Scientist: The target is a DUF4180 domain-containing protein from Alphaproteobacteria: MTHLETLHDTPVLVFEAEGPKLDEHSVNDVLSEAWSADATWLAIPLERLAPGFLDLKTRMAGEVIQKFTNYRVGVAFVGDVTPWTGASTSLRDFVRESNRGRAVWFVLDRAEFEARLADTCASAT
The starting binder is an antibody Fv, numbered straight along each chain: VH: QVQLQQSGPEDVKPGASVKISCKASGYSVSSDFDRWNWVKQSPGKGLEWLAHILYRPPKEYNPSLKSRATLTVDKSSSTVYLELRSLTSEDSSVYYCARKNLEDSTEAMEYWGQGTTVTVSS VL: DIVMTQTPSSLPVSLGDQASISCRSSQSLTDIYGNIYLEWYLQKPGQSPKLLIYKASNRFSGVPDRFSGSGSGTDFTLKISRVEAEDLGIYYCFQTLQDPYTFGAGTKLELK

Computed backbone of the complex, before any changes:
């Protein structure tokens, strides 16, 4: 359900589409798995997000992201979010501002994630 | 119930080093989610955050201390250490350790040690 | 560094008074996800600091309901509805948005 990959000298725990959903109750299990694998980044497909994760009124995304940020674990949510951002101005702003940062990204696909990771790693060195 | 016990007072000369211990006890310690903080209080003054350590890297320090401080953890004894080097009289203070557990929703410094007084005098 | 400005520096009260303490940060402590990185601590004479309020408005376990925290962005307030003798001491606000984490200078709550 997950596997470790090294991308641009960065250990990334890559989540497969099938498996337990991510929410505020399961985020600690995800953190524990990342630490066991010595991963510093997560790549999580949208299929692994619990219902309501992309609904900002639930606060689910904020709480989950706060945990990753507090433990210095980067996260990329992989997939097409336009069905949700098209219906919510607040989510569109949330996604845009996240993508301006260095630790929480919403990317369309694996290629976009890798490109961002390469840029971030080059800047940190 | 978590309790934090710090090492006793230190009286040292300028240029010396000091290593302060902070031992946690209790039945519900989770070192994977613990963040250990050190806070300084100079006589008659307020609080200054110095550093924190997660169970695993990275360690993060107030930039003013980075070259003079080392945080270590001994997981088997549930003890965190702050070592301060090249001490000056401005380092004379009470030093507190404080534990923040990020497993629950509080995510703040819930438990504090009793403080360790360090006196640097010629 | 984020500067935390507390006012007043000293707040003389009579027991039973309402007290209000202000904390202002040099930048927003509310992130784009809606999380608030502001805490309040009380240090009584001769004691270690103790947590009162986390995430700006949540009372820590065992803290009396006469304490309330409010605010977002850059402006935060701690209120005590009826001051009791056990409430005397120095109150600190504390931000954890950005390293280095910083305290306000403190507000001493003392009897007139």
């Amino acid at each position: 359900m997950t596997h470790l990959e090294t991308l641009h000298d960065t250990p990334v725990l890559v989540f497969e589409a099938e498996g337990p959903k991510l929410d505020e109750h399961s985020v600690n299990d995800v953190l524990s798995e990342a630490w066991s694998a010595d991963a510093t980044w997560l790549a999580i497909p949208l299929e692994r997000l619990a219902p309501g994760f992309l609904d900002l009124k639930t606060r689910m995304a904020g709480e989950v992201i706060q945990k990753f940020t507090n433990y210095r674990v980067g996260v990329a949510f992989v997939g097409d979010v336009t069905p949700w951002t098209g219906a919510s101005t607040s989510l569109r702003d949330f996604v845009r501002e996240s993508n301006r940062g260095r630790a929480v990204w919403f990317v369309l696909d694996r290629a976009e994630f890798e490109a961002r990771l390469a840029d971030t790693c080059a800047s940190a060195t | 119930q978590v309790q934090l016990q710090q090492s006793g007072p230190e009286d040292v000369k300028p240029g010396a080093s000091v290593k302060i211990s902070c031992k946690a006890s209790g039945y519900s310690v989770s070192s994977d989610f613990d963040r250990w903080n050190w806070v300084k209080q100079s006589p008659g003054k307020g609080l200054e955050w110095l550093a924190h350590i997660l169970y695993r890297p990275p360690k993060e320090y107030n930039p003013s201390l980075k070259s003079r401080a080392t945080l270590t953890v001994d997981k088997s004894s549930s003890t965190v250490y702050l070592e301060l080097r090249s001490l000056t009289s401005e380092d004379s203070s009470v030093y507190y350790c404080a534990r923040k557990n990020l497993e629950d929703s509080t995510e703040a410094m819930e438990y504090w040690g009793q403080g360790t007084t360090v006196t640097v005098s010629s | 560094d984020i500067v935390m400005t507390q006012t007043p520096s000293s707040l003389p009260v009579s027991l039973g008074d309402q007290a209000s303490i202000s904390c202002r940060s040099s930048q927003s402590l509310t992130d784009i996800y809606g999380n608030i990185y502001l805490e309040w601590y009380l240090q009584k004479p001769g004691q270690s600091p103790k947590l009162l309020i986390y995430k700006a408005s949540n009372r820590f376990s065992g803290v009396p309901d006469r304490f309330s925290g409010s605010g977002s962005g850059t402006d935060f307030t701690l209120k005590i509805s009826r001051v009791e003798a056990e409430d005397l001491g120095i109150y600190y606000c504390f931000q954890t948005l950005q390293d280095p984490y910083t305290f306000g200078a403190g507000t001493k709550l003392e009897l007139k």
Structures and outcomes here are computed, giving a prediction model's view of the interface and not a lab result.

Scientist: First mutant: VH F33L and E103F with VL N35T. VH F33, in CDR-H1, packs against target W35. VH E103, in CDR-H3, only grazes target N28. VL N35, in CDR-L1, hydrogen-bonds to target R59 and the backbone of G62, and lies against Q66. Is this variant a stronger binder than the starting design?

Colleague: No, weaker, by prediction. The model can't settle on a placement for the mutant, so there are no new contacts to read. One plausible factor is that leucine lacks the aromatic ring F33 offers W35, but three mutations came together and none can be singled out. The start remains the running best.

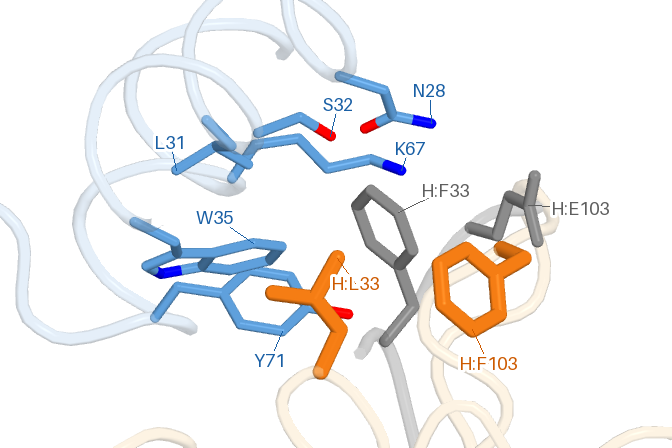
VH F33L and E103F laid onto the earlier design's pose, old side chains gray, new ones orange, and target residues including N28, W35 and Y71 blue. Only one of the repeated predictions is pictured each time, with dashes for its possible hydrogen bonds; only those that persist from model to model count as bonds in the text.

Scientist: Next, VL D99L alone, in CDR-L3. D99 forms a salt bridge with target R72. Would you expect the mutation to help this binder engage the target?

Colleague: Yes, the prediction is that it should help. L99 makes only marginal contact with R72, so the contacts don't explain the gain. Perhaps the buried charge cost more than its salt bridge returned. As the only mutation, D99L earns the credit, and it joins the running best.

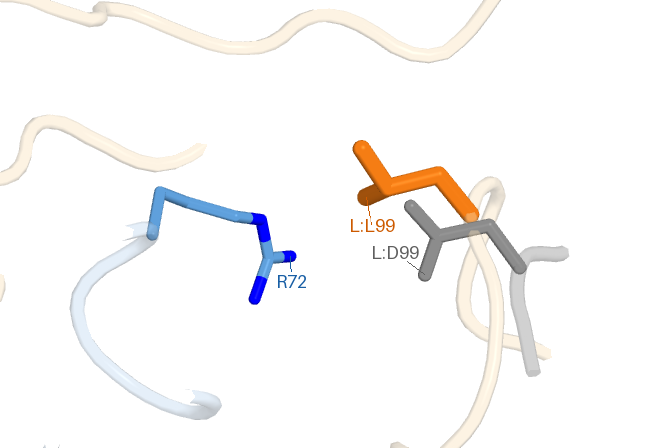
VL D99L beside target R72.

Scientist: On that background, how's binding affected by VH F33L plus H52W? F33 now touches target N28, S32 and W35. H52, in CDR-H2, is just within reach of R72.

Colleague: Negatively, and the predicted drop is large. The mutant has no dependable placement at the target. Leucine again gives up the ring facing W35, which may matter, though H52W could be equally to blame. The running best stands.

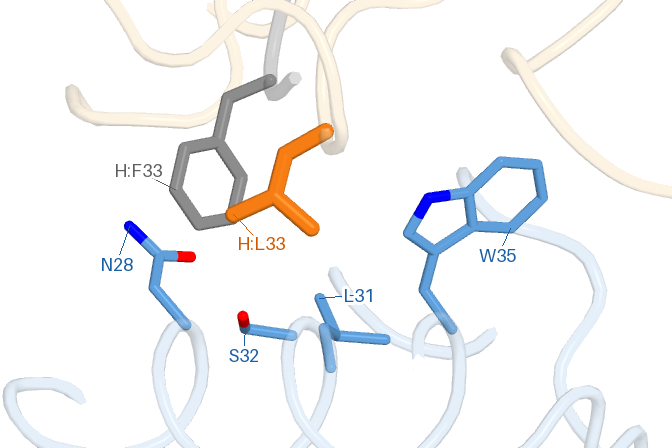
VH F33L near target N28, L31, S32 and W35.

Scientist: Now two light-chain tyrosines: VL Y33S and Y101E. Y33, in CDR-L1, packs on target I65, F94 and S98 and hydrogen-bonds to S98. Y101, in CDR-L3, hydrogen-bonds to R72. Is the double mutant a stronger binder than the running best?

Colleague: No, it is predicted to be far weaker, and its position on the target is left unresolved. Serine is too small and polar to replace a ring against I65 and F94, a likely part of the loss. Y101E puts a negative charge near R72, yet that doesn't rescue the pair. Neither mutation is kept.

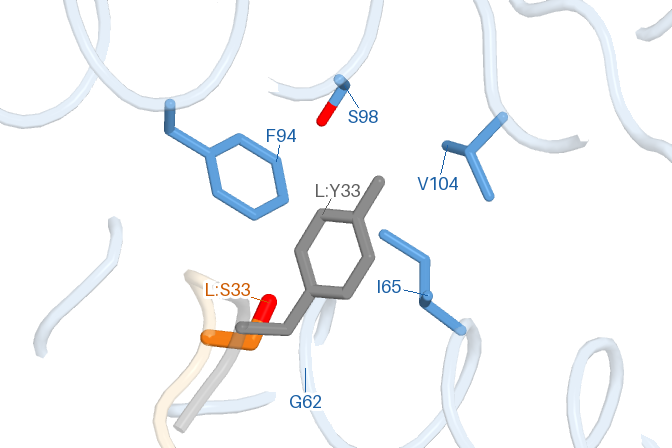
VL Y33S near target G62, I65, F94, S98 and V104.

Scientist: Would you expect VH D32N with VL N35R to help this binder engage the target? D32, in CDR-H1, barely meets target W35. VL N35 hydrogen-bonds to the backbone of G62 and packs on Q66.

Colleague: No, the model expects engagement to be badly hindered, with no trustworthy arrangement of the complex. Arginine is bulkier than asparagine and brings a positive charge close to target R59, so crowding or repulsion is a fair guess. The pair can't be separated, and the running best is unchanged.

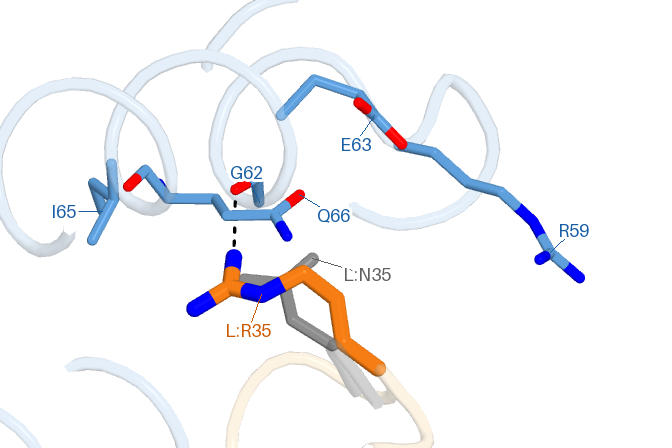
VL N35R near target R59, G62, E63, I65 and Q66.

Scientist: How's binding affected by VH L54Y and VL I32M? L54, in CDR-H2, packs on target Y71, while I32, in CDR-L1, packs on E97.

Colleague: Negatively again, and strongly, in the prediction. The interface can't be modelled with any certainty. Tyrosine is larger and more polar than leucine, so it may not suit the space beside Y71. I32M is a milder swap, but it isn't cleared. Both are dropped.

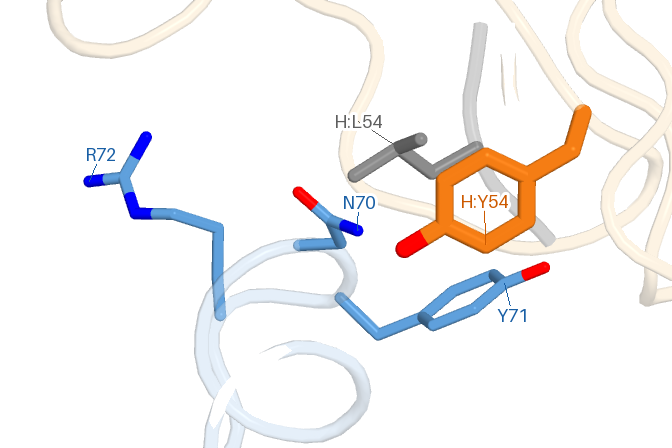
VH L54Y near target N70, Y71 and R72.

Scientist: A triple mutant next: VH F33V and R35Q with VL G34W. F33 packs on target N28, S32 and W35. R35, also in CDR-H1, hydrogen-bonds to the backbone of N70. G34, in CDR-L1, skims R59. Is it a stronger binder than the running best?

Colleague: No, much weaker as predicted, again without a reliable binding pose. Valine removes the ring at VH 33, and tryptophan puts great bulk where there was no side chain. Either could contribute, but the trial doesn't isolate a cause. The running best carries on.

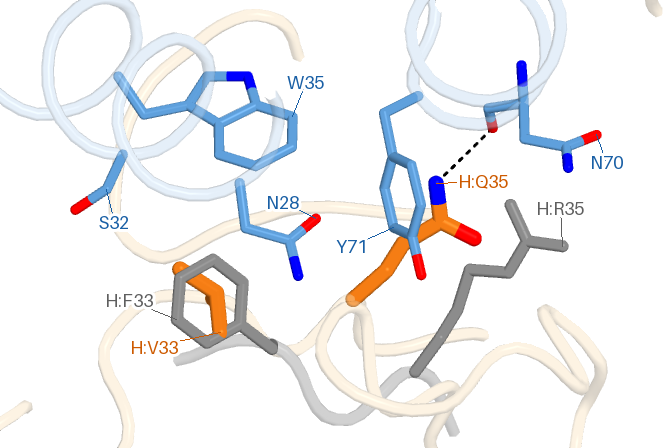
VH F33V and R35Q near target N28, S32, W35, N70 and Y71.

Scientist: Would you expect VH Y55F and VL K55E to help this binder engage the target? Y55, in CDR-H2, packs on target W35. K55, in CDR-L2, has slight contact with Q66.

Colleague: No, they should hinder it severely, according to the model, which finds no stable answer for how the mutant docks. Y55F removes only a hydroxyl and K55E reverses a charge at the edge. The known contacts don't explain so large a fall. Neither mutation is carried forward.

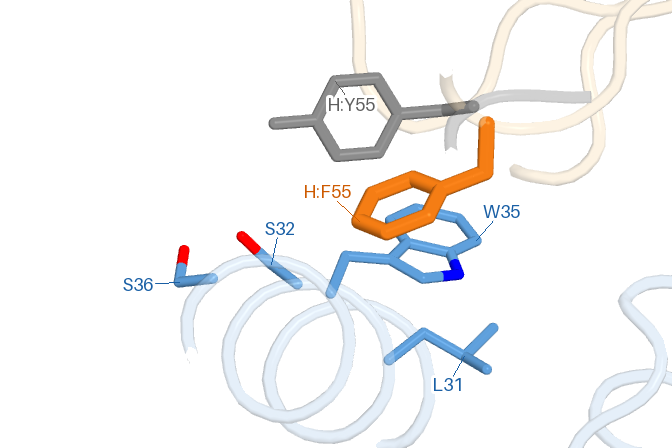
VH Y55F laid onto the earlier design's pose, near target L31, S32, W35 and S36.

Scientist: How's binding affected by VH R35E with VL Y33F? R35 still bonds to the backbone of target N70. Y33 still packs on I65, F94 and S98, with its hydrogen bond to S98.

Colleague: Positively, by prediction, and the whole pose shifts. VH E35 hydrogen-bonds to and packs on target Y71. VL F33 now packs on L56, R59, A61, G62 and F94, and its backbone hydrogen-bonds to R59. VH H52 gains Y71, while VH L102 and E107 lose their packing on K67. Phenylalanine's nonpolar ring probably suits L56, A61 and F94, but credit belongs to the pair. Both join the running best.

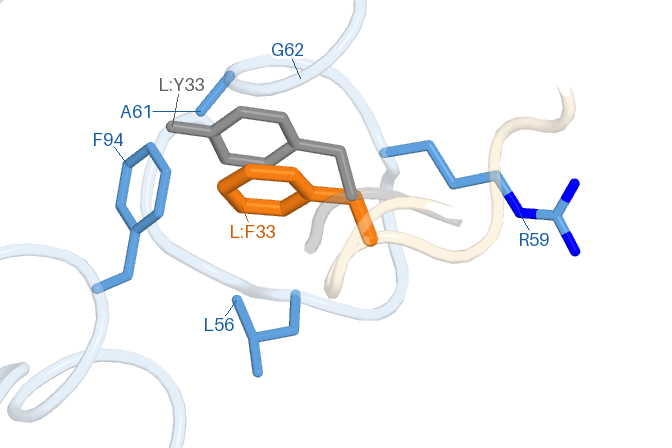
VL Y33F near target L56, R59, A61, G62 and F94, with the old binder laid onto the new pose.

Scientist: From there, VH R56S and P57G, neighbors in CDR-H2. R56 lightly touches target W35 and S36, and P57 packs on W35. Is this mutant a stronger binder than the running best?

Colleague: Yes, stronger, the model predicts. S56 keeps a faint touch on W35 and G57 has no lasting contact, but VH P58 now packs on W35. Smaller side chains may let the loop bring P58 in. The two mutations aren't separated, and both are kept.

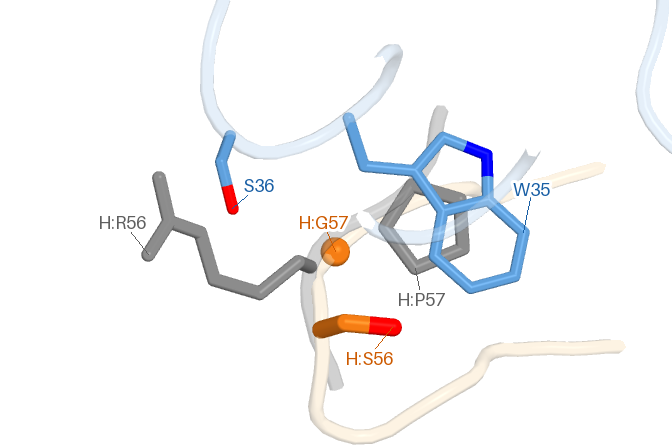
VH R56S and P57G near target W35 and S36.

Scientist: Would you expect VH G57P and VL F33Y to help this binder engage the target? They restore the starting residues at both positions. G57 has no lasting contact, and F33 packs on target L56, R59, A61, G62 and F94.

Colleague: No, engagement should suffer greatly, in the model's view, and the mutant's pose becomes untrustworthy. Tyrosine would bring a polar hydroxyl into a largely nonpolar patch, a possible reason. G57P may share the blame. The running best keeps G57 and F33.

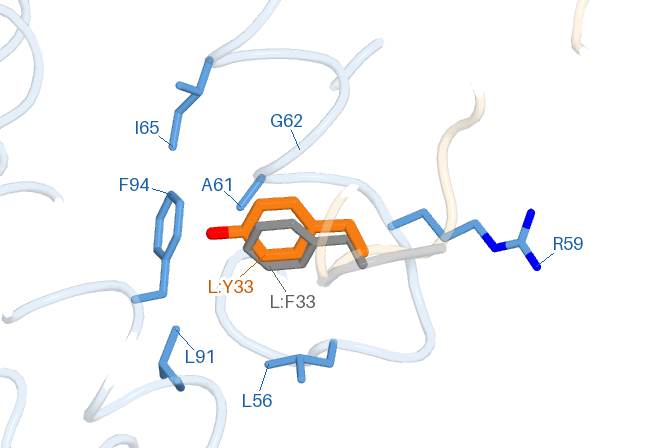
VL F33Y laid onto the earlier design's pose, near target L56, R59, A61, G62, I65, L91 and F94.

Scientist: How's binding affected by VL I32P and L97F? I32 now packs on target L56 and F94. L97, in CDR-L3, makes a backbone hydrogen bond to Q66.

Colleague: It isn't, really; the prediction is about level. P32 keeps F94 but loses L56. F97 keeps the backbone bond and adds packing on Q66, while neighboring VL T96 loses its own backbone bond to Q66. Gains and losses may roughly cancel. The running best isn't replaced.

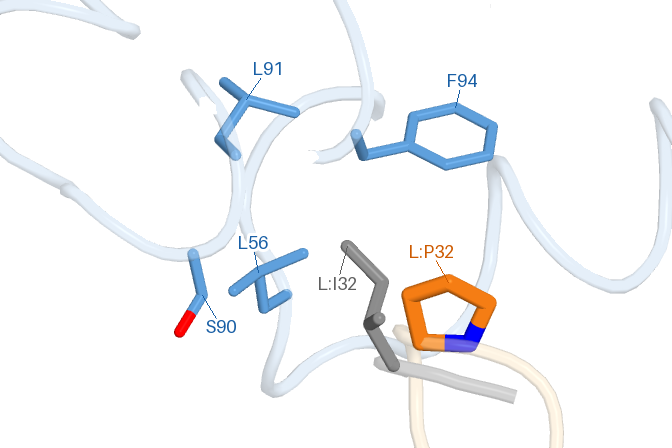
VL I32P near target L56, S90, L91 and F94.

Scientist: L97F returns, now with VH E35V. E35 hydrogen-bonds to and packs on target Y71; VL L97 has its backbone bond to Q66. Is this variant a stronger binder than the running best?

Colleague: Yes, it is predicted to be stronger. V35 gives up the hydrogen bond but still packs on Y71, and F97 again adds packing on Q66 while keeping the backbone bond. An uncharged side chain may sit more comfortably against the Y71 ring. The share due to each mutation is unknown, and both are carried forward.

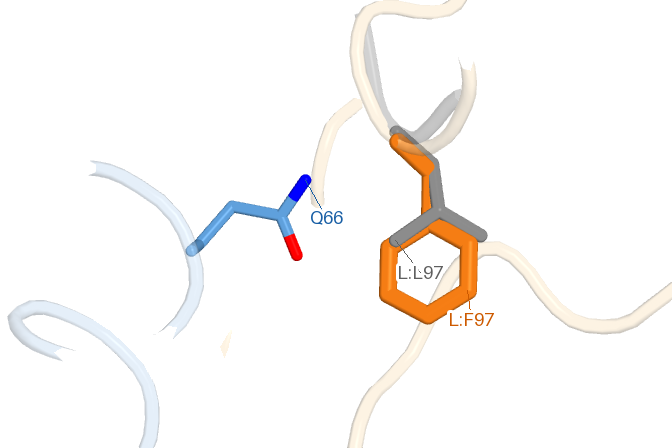
VL L97F beside target Q66.

Scientist: Now VH H52Y and E60Y with VL I32W. H52 packs on target Y71. E60, in CDR-H2, packs on R72 and forms a salt bridge with it. I32 packs on L56 and F94. Would you expect these to help this binder engage the target?

Colleague: Yes, the prediction says they should. Y52 still packs on Y71 and adds a hydrogen bond to the backbone of N70. Y60 loses the salt bridge but keeps packing on R72. W32 packs on D93 and F94, and VL L99 now packs on R72. The added aromatic surface plausibly outweighs the lost charge pair, though the three weren't tested apart. All three are kept.

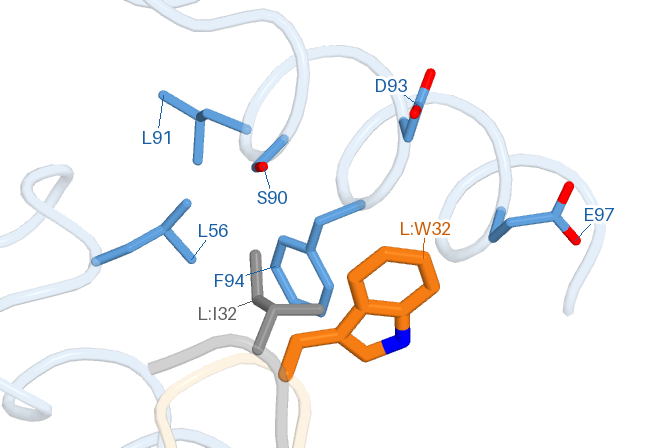
VL I32W near target L56, S90, L91, D93, F94 and E97.

Scientist: So which design finishes best?

Colleague: This last mutant, predicted to be far better than the start: VH: QVQLQQSGPEDVKPGASVKISCKASGYSVSSDFDVWNWVKQSPGKGLEWLAYILYSGPKYYNPSLKSRATLTVDKSSSTVYLELRSLTSEDSSVYYCARKNLEDSTEAMEYWGQGTTVTVSS VL: DIVMTQTPSSLPVSLGDQASISCRSSQSLTDWFGNIYLEWYLQKPGQSPKLLIYKASNRFSGVPDRFSGSGSGTDFTLKISRVEAEDLGIYYCFQTFQLPYTFGAGTKLELK

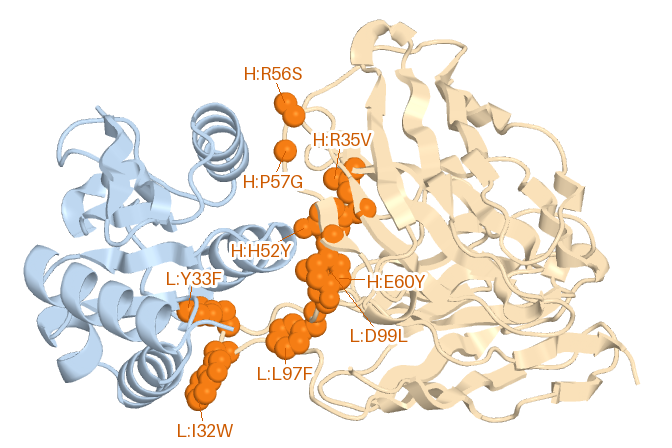
The whole final complex, target pale blue and binder pale orange, with side chains that differ from the start as orange spheres.

Scientist: What does this target want from a binder?

Colleague: The predictions favor aromatic and nonpolar side chains over most of the interface, with a few well-placed polar contacts. On VH, keep F33 against target N28, S32 and W35; leucine and valine there appeared only in losing mutants, always with other mutations. Position 35 does best with valine on Y71. Leucine at 54 and proline at 58 cover W35 and Y71, with small residues at 56 and 57 beside them. Tyrosine suits 52 and 60, reaching N70, Y71 and R72. E107, never varied, pairs its charge with K67.

On VL, F33 fits the L56, A61 and F94 patch, where serine and tyrosine both sit in losing mutants. Tryptophan at 32 looks good on D93 and F94; proline brought no gain and methionine came with a loss. Keep N35 by R59, since threonine and arginine both accompanied losses. Phenylalanine at 97 covers Q66, though its own effect is unproven. Leucine at 99 has the clearest support, tested alone.

Avoid shrinking the key aromatics, adding bulk at VL G34, or assuming that a salt bridge to R72 must be kept: two were given up in mutants predicted to improve. Most of these lessons come from combined mutations, so they are leanings to test one at a time.